# Designing a minibinder against a HicB family antitoxin

An acidic surface interrupted by nonpolar patches poses a chemical problem: a binder must cover the patches without stripping water from carboxylates that it leaves unpaired. Here that surface spanned helices, strands and loops of a type II toxin-antitoxin system HicB family antitoxin from Gammaproteobacteria.

Target sequence: MNSNILKHKGQVGSIEHDLDRGLLYGKLLFINDLVTYEAENLRALEQEFRVSVDEYLADCAAMGIEPNKPFKGSFNIRIGRELHKKLALKAAGEGLGLNEAVQLAVERFVVGEERY

Starting minibinder, 94 residues: SKQELLLKRKSLSRANEKAMRWAERSKGKAPTKELIQTLEDVEEHALEFRAMAEELHEEDPEDEEIKESIEEAEEILEQVYEVFAEIEEYLRSQ

Computed backbone of the complex, before any changes:
Amino acid sequence: MNSNILKHKGQVGSIEHDLDRGLLYGKLLFINDLVTYEAENLRALEQEFRVSVDEYLADCAAMGIEPNKPFKGSFNIRIGRELHKKLALKAAGEGLGLNEAVQLAVERFVVGEERY
Amino acid sequence: SKQELLLKRKSLSRANEKAMRWAERSKGKAPTKELIQTLEDVEEHALEFRAMAEELHEEDPEDEEIKESIEEAEEILEQVYEVFAEIEEYLRSQ
């Protein structure tokens, strides 16, 4: 959901809240390092998110480490044995590799959600 | 590698510092699922950090930064477990 995600310099972060204390917070998503941020309102949270990303990238550069990046185009999924079988048989019948079939299915899901 | 360890140390230390402030502000209140998830994230990463540091320590037992990293991981875990224990006591005392 776009309203729950922040983006900066190729990094993606969450937005969460603790209404009892009037606190907003989040963390960078889809990477192996734990990078978090917090603030008392959404404008400040967006600023803290950007600062946290910049800080993480600067730390990586100072240490000569390539930063983790989300969305490498590869991930593991578990869709259950029956769905996996149906997908594999359908792909074979259409002359597609399994990865091609999954990519088509994902494209349809993503495009369908963006019916504007 | 030691560089990767020290990067994890920085990120984890910052995240734990914020989590501990959040836990302190939550004393005497029902914990949110978000606070619990944040503590679980810190715990998970502290365990991974400690495992990495211990592995590097076997390779270089005299490196003071690696020794300090193990000590910090254990301190972070102690803090997180203390907060979990406080949460459990609160829930029992309702």
């Amino acid at each position: 959901m776009n309203s729950n995600i922040l983006k900066h310099k190729g990094q993606v972060g969450s937005i969460e809240h603790d209404l009892d204390r009037g606190l907003l917070y989040g963390k960078l998503l889809f990477i192996n390092d734990l990078v978090t941020y917090e603030a008392e309102n959404l404008r400040a949270l967006e600023q803290e998110f950007r600062v946290s990303v910049d800080e993480y990238l600067a730390d990586c550069a100072a240490m000569g480490i390539e930063p983790n990046k989300p969305f490498k185009g590869s991930f593991n999924i578990r869709i259950g044995r029956e769905l996996h079988k149906k997908l594999a048989l359908k792909a074979a019948g259409e002359g597609l590799g399994l990865n091609e079939a999954v990519q088509l299915a994902v494209e349809r899901f993503v495009v369908g959600e963006e019916r504007y | 590698s030691k560089q990767e360890l020290l990067l994890k140390r920085k990120s984890l230390s910052r995240a734990n510092e914020k989590a501990m402030r959040w836990a302190e502000r939550s004393k005497g209140k029902a914990p949110t699922k978000e606070l619990i998830q944040t503590l679980e994230d810190v715990e998970e990463h502290a365990l991974e950090f400690r495992a990495m540091a211990e592995e590097l320590h076997e390779e270089d037992p005299e490196d003071e930064e690696i020794k300090e990293s193990i000590e910090e991981a254990e301190e972070i875990l102690e803090q997180v477990y203390e907060v979990f224990a406080e949460i459990e006591e609160y829930l029992r005392s309702q």

The binder's first helix made most of the contacts, with the second alongside. All structures and binding effects below were computed, and none is an experimental result. Mutations always refer to the binder, and the starting design served as the first running best.

## 1. Ala15 to His and Ser26 to Glu

Together, these first-helix mutations were likely a large setback. Ala15 had rested against target Leu34 and Thr36, and Ser26 had hydrogen-bonded to target Arg21. The variant could not be placed reliably on the target. Histidine may have crowded a tight space, but either mutation could have been responsible.

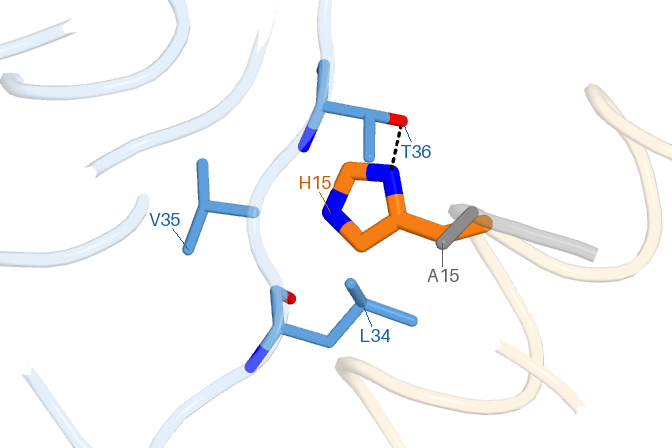
Ala15 to His, with the old side chain gray, the new one orange, and target Leu34, Val35 and Thr36 blue. Throughout, dashed lines are the polar contacts of just the one model drawn; only those that persist from model to model count as bonds in the text.

## 2. Ser26 to Asp

Ser26 to Asp was expected to improve binding greatly, and this variant became the running best. Aspartate lost the hydrogen bond to target Arg21 and found no lasting partner, so local contacts did not explain the gain. Elsewhere, binder Arg25 met target Leu23, while binder Gln37 and Asp41 engaged target Tyr25, suggesting a shift in fit.

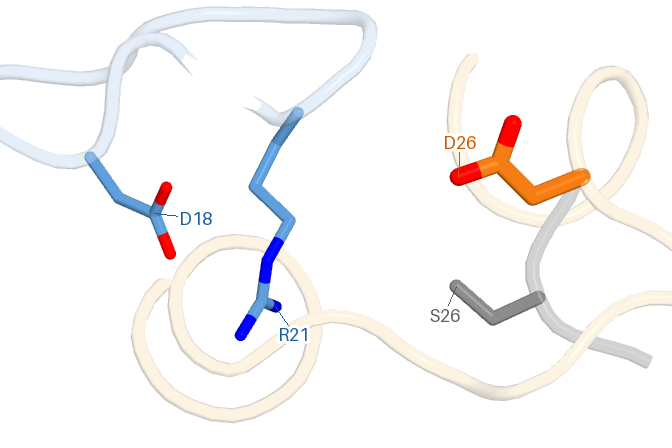
Ser26 to Asp, with target Asp18 and Arg21.

## 3. Leu7 to Arg and Arg14 to Asn

The predicted effect of this first-helix pair on binding was unfavorable. Leu7 had nestled against a patch including target Cys60, Met63 and Ile65. Arginine there formed a salt bridge with target Asp33 but left Met63, while binder Asn14 gave up the bridge to target Asp59. Either loss may have outweighed the new pairing.

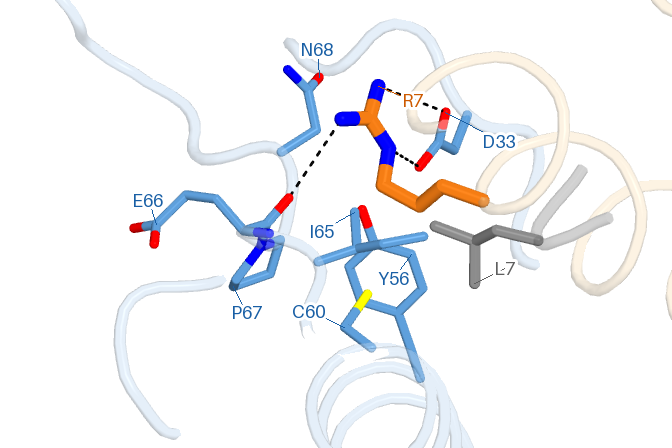
Leu7 to Arg, with target residues including Asp33, Tyr56, Cys60 and Ile65.

## 4. Lys10 to Asp

I judged Lys10 to Asp a loser for predicted binding. From the first helix, lysine had paired with target Asp59 and lain against target Met63. Aspartate lost both interactions and brought a negative charge near that carboxylate, probably causing repulsion.

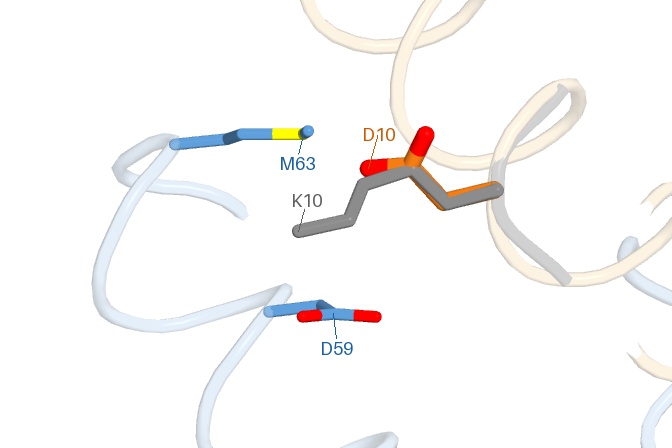
Lys10 to Asp, with target Asp59 and Met63.

## 5. Asp41 to Tyr

Asp41 to Tyr was likely a wash and was not kept. On the second helix, aspartate had hydrogen-bonded to target Tyr25, touched Leu34 and formed a salt bridge with Lys27. Tyrosine retained only packing against that lysine, suggesting that the polar interactions were replaceable.

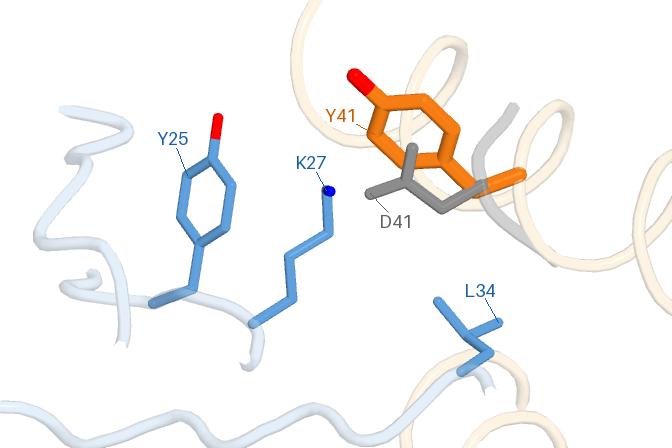
Asp41 to Tyr, with target Tyr25, Lys27 and Leu34.

## 6. Leu12 to Gly and Arg25 to Leu

These first-helix mutations were expected to weaken binding sharply. Leu12 had only grazed target Leu34, and Arg25 had leaned on target Leu23. Neither replacement held a contact, and binder Lys8 lost its salt bridge to target Asp33. Glycine may have loosened the helix, although its effect was not isolated.

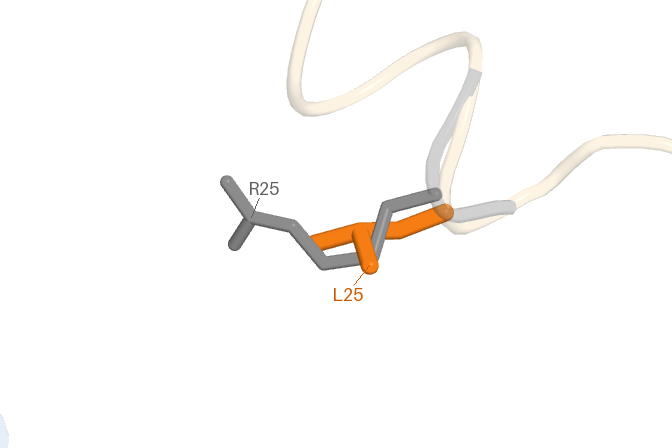
Arg25 to Leu, with the old binder superimposed on the new pose and no target residue near enough to draw.

## 7. Lys8 to Leu

The computed effect of Lys8 to Leu on binding was strongly unfavorable. This first-helix lysine had bound a target loop through a hydrogen bond to the Asn32 backbone and a salt bridge with Asp33. Leucine still touched that aspartate but could supply neither interaction, which probably explained the cost.

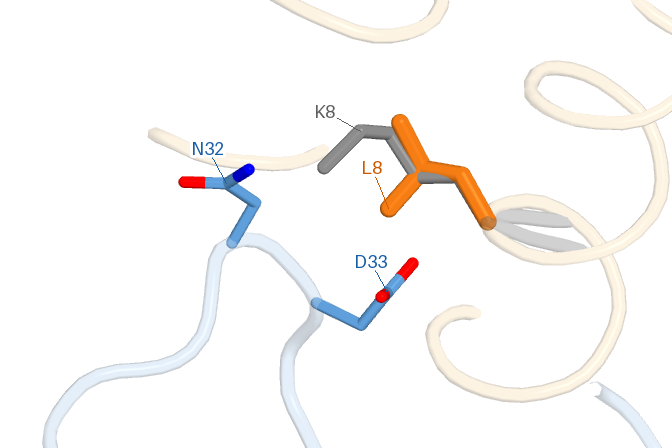
Lys8 to Leu, with target Asn32 and Asp33.

## 8. Lys10 to Tyr and Thr38 to Ser

I rated this pair neutral for predicted binding, and the running best stood. Tyr10 kept contact with target Met63 but lost the bridge to target Asp59. On the second helix, Ser38 touched target Tyr25 as threonine had. Losing the positive charge at position 10 seemed more tolerable than reversing it, though new contacts elsewhere may have compensated.

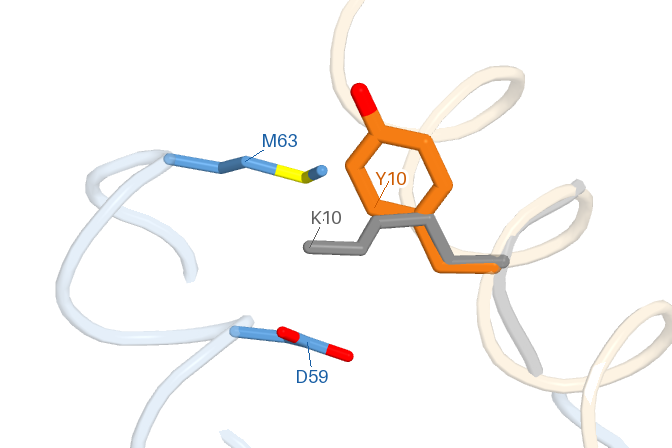
Lys10 to Tyr, with target Asp59 and Met63.

## 9. Trp22 to Tyr and Asp26 to Ser

This pair, late in the first helix, was likely an improvement and became the running best. Tryptophan had covered target Leu23 and Tyr25. Tyrosine instead lay against target Asp18, Arg21 and Leu23, hydrogen-bonding to the aspartate, while the restored Ser26 regained its hydrogen bond to target Arg21. A smaller ring tipped with a hydroxyl apparently suited this partly polar patch.

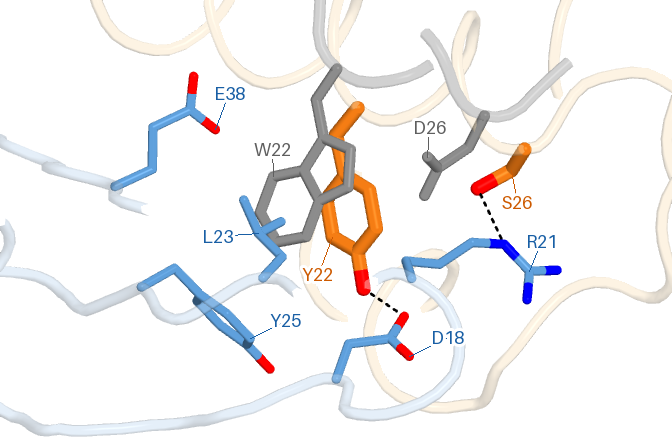
Trp22 to Tyr and Asp26 to Ser, with target Asp18, Arg21, Leu23, Tyr25 and Glu38.

## 10. Leu12 to Met and Thr32 to His

These mutations were expected to weaken binding. Met12 lost leucine's faint contact with target Leu34. In the loop after the binder's first helix, His32 still touched target Asp18 but lacked threonine's hydrogen bond to it. That loss may have mattered, as may the reduced packing of binder Leu7 and Ala15.

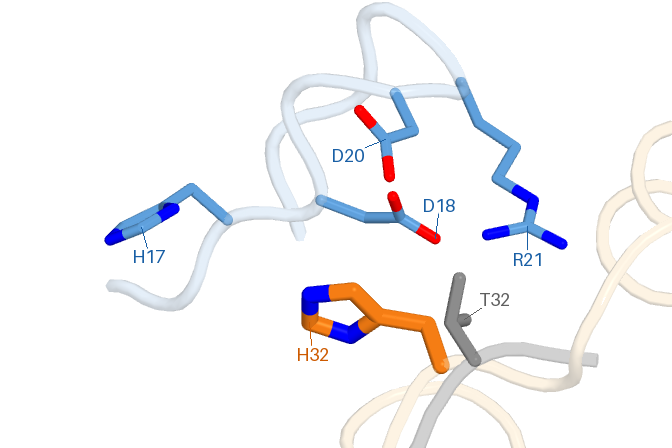
Thr32 to His, with target His17, Asp18, Asp20 and Arg21.

## 11. Glu4 to Met and Ala15 to Gly

This first-helix pair was likely a major setback. Position 4 merely brushed target Ile65 before and after, whereas Gly15 lost most of alanine's packing against target Leu34 and Thr36. Removing the methyl group could have left a gap or destabilized the helix, but a contribution from Met4 remained possible.

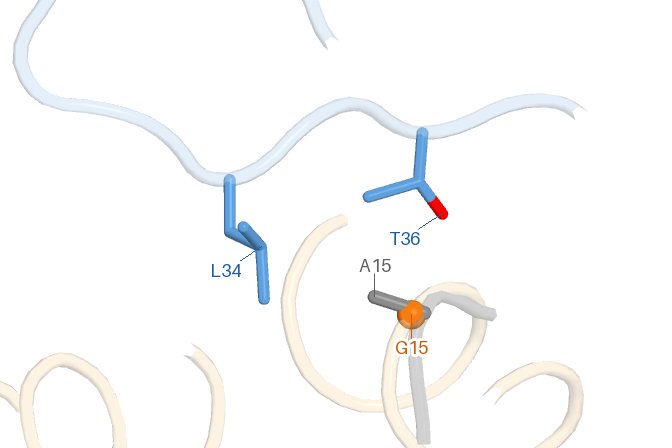
Ala15 to Gly, with target Leu34 and Thr36.

## 12. Lys8 to His

I counted Lys8 to His a heavy loser for modelled binding. Histidine hydrogen-bonded to target Asp33, but lysine's salt bridge and its bond to the target Asn32 backbone were gone. A shorter, mostly neutral side chain seemed a poor substitute despite being polar.

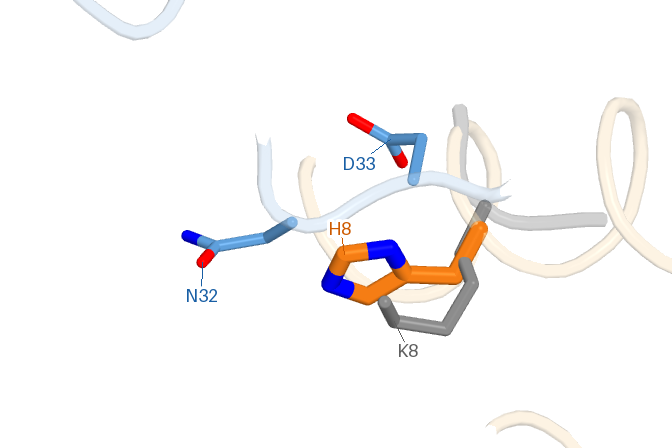
Lys8 to His, with target Asn32 and Asp33.

## 13. Ser11 to Arg and Ala15 to Gln

These first-helix mutations were likely a severe setback. Ser11 had lightly touched target Asp33, Leu34, Val35 and Tyr56, one helical turn from where binder Ala15 met target Leu34 and Thr36. No dependable binding arrangement emerged. Crowding by either larger side chain was plausible, but there were no contacts to confirm it.

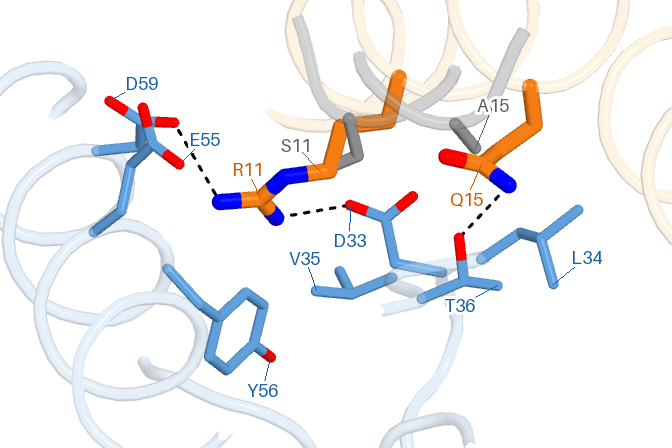
Ser11 to Arg and Ala15 to Gln, with target residues including Asp33, Leu34, Val35, Thr36 and Tyr56.

## 14. Leu7 to Met

Leu7 to Met was expected to weaken binding. Methionine kept leucine's contacts with target Tyr56, Asp59, Cys60, Met63 and Ile65, losing only Asp33. So small a difference explained little, although branched leucine may have fitted better than the more flexible methionine.

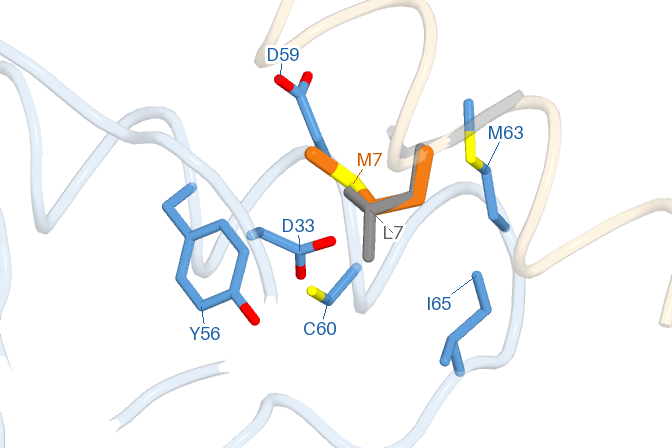
Leu7 to Met, with target Asp33, Tyr56, Asp59, Cys60, Met63 and Ile65.

## 15. Lys8 to Ile and Lys29 to Ala

The predicted effect of this pair on binding was unfavorable. Ile8 scarcely reached target Asp33 and lost both of lysine's polar bonds. In the binder's loop, Ala29 removed a positive charge near target Arg21, along with most of the packing there. Any relief from repulsion apparently fell short of the losses.

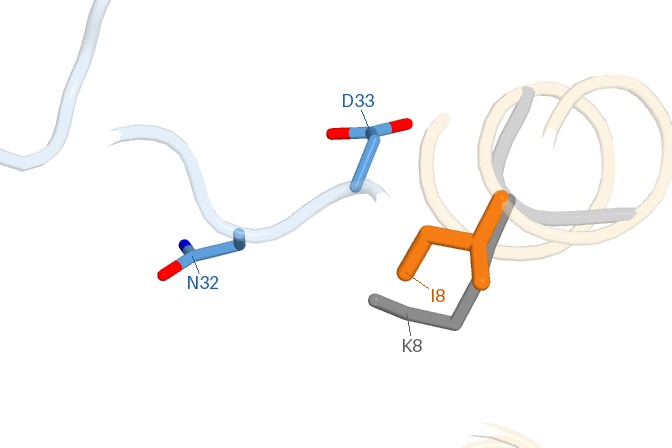
Lys8 to Ile, with target Asn32 and Asp33.

## 16. Lys18 to Tyr

I considered Lys18 to Tyr a loser by a wide margin for predicted binding. This first-helix lysine had stretched along target Thr36, Tyr37 and Glu38, hydrogen-bonding to the threonine's backbone. Tyrosine lost that bond and settled against target Tyr25 and Glu38. Binder Leu6, Leu7 and Lys10 also lost contacts, suggesting that the helix had shifted.

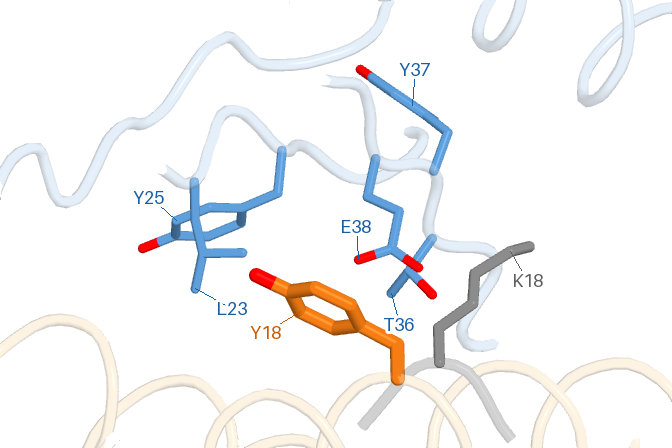
Lys18 to Tyr, with target Leu23, Tyr25, Thr36, Tyr37 and Glu38.

## The final design and what the target favors

Variant 9 was the best overall: SKQELLLKRKSLSRANEKAMRYAERSKGKAPTKELIQTLEDVEEHALEFRAMAEELHEEDPEDEEIKESIEEAEEILEQVYEVFAEIEEYLRSQ

Its interface was modelled with confidence, and its predicted binding far surpassed that of the start. Because position 26 had returned to serine, Trp22 to Tyr was the only net mutation and accounted for that gain.

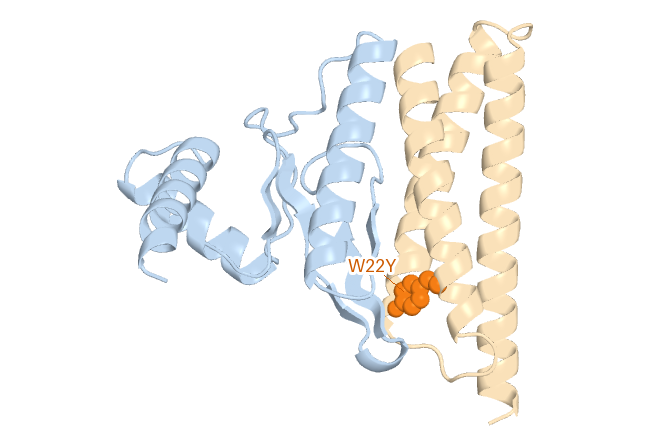
The final complex, with the target pale blue, the binder pale orange, and the side chain from Trp22 to Tyr as orange spheres.

The predictions favored a first helix with leucine at position 7 against the target's nonpolar patch, lysine at 8 for target Asn32 and Asp33, lysine at 18 for the target Thr36 backbone, and tyrosine at 22 for target Asp18. Small side chains, serine at binder position 11 and alanine at 15, also seemed preferred, though that evidence came only from paired mutations. Binder positions 10 and 41 appeared to tolerate tyrosine. The predictions argued against an acid facing target Asp59, against replacing binder Lys8 or Lys18 with neutral side chains, and, less certainly, against glycine in the first helix or added bulk where it approached the target closely.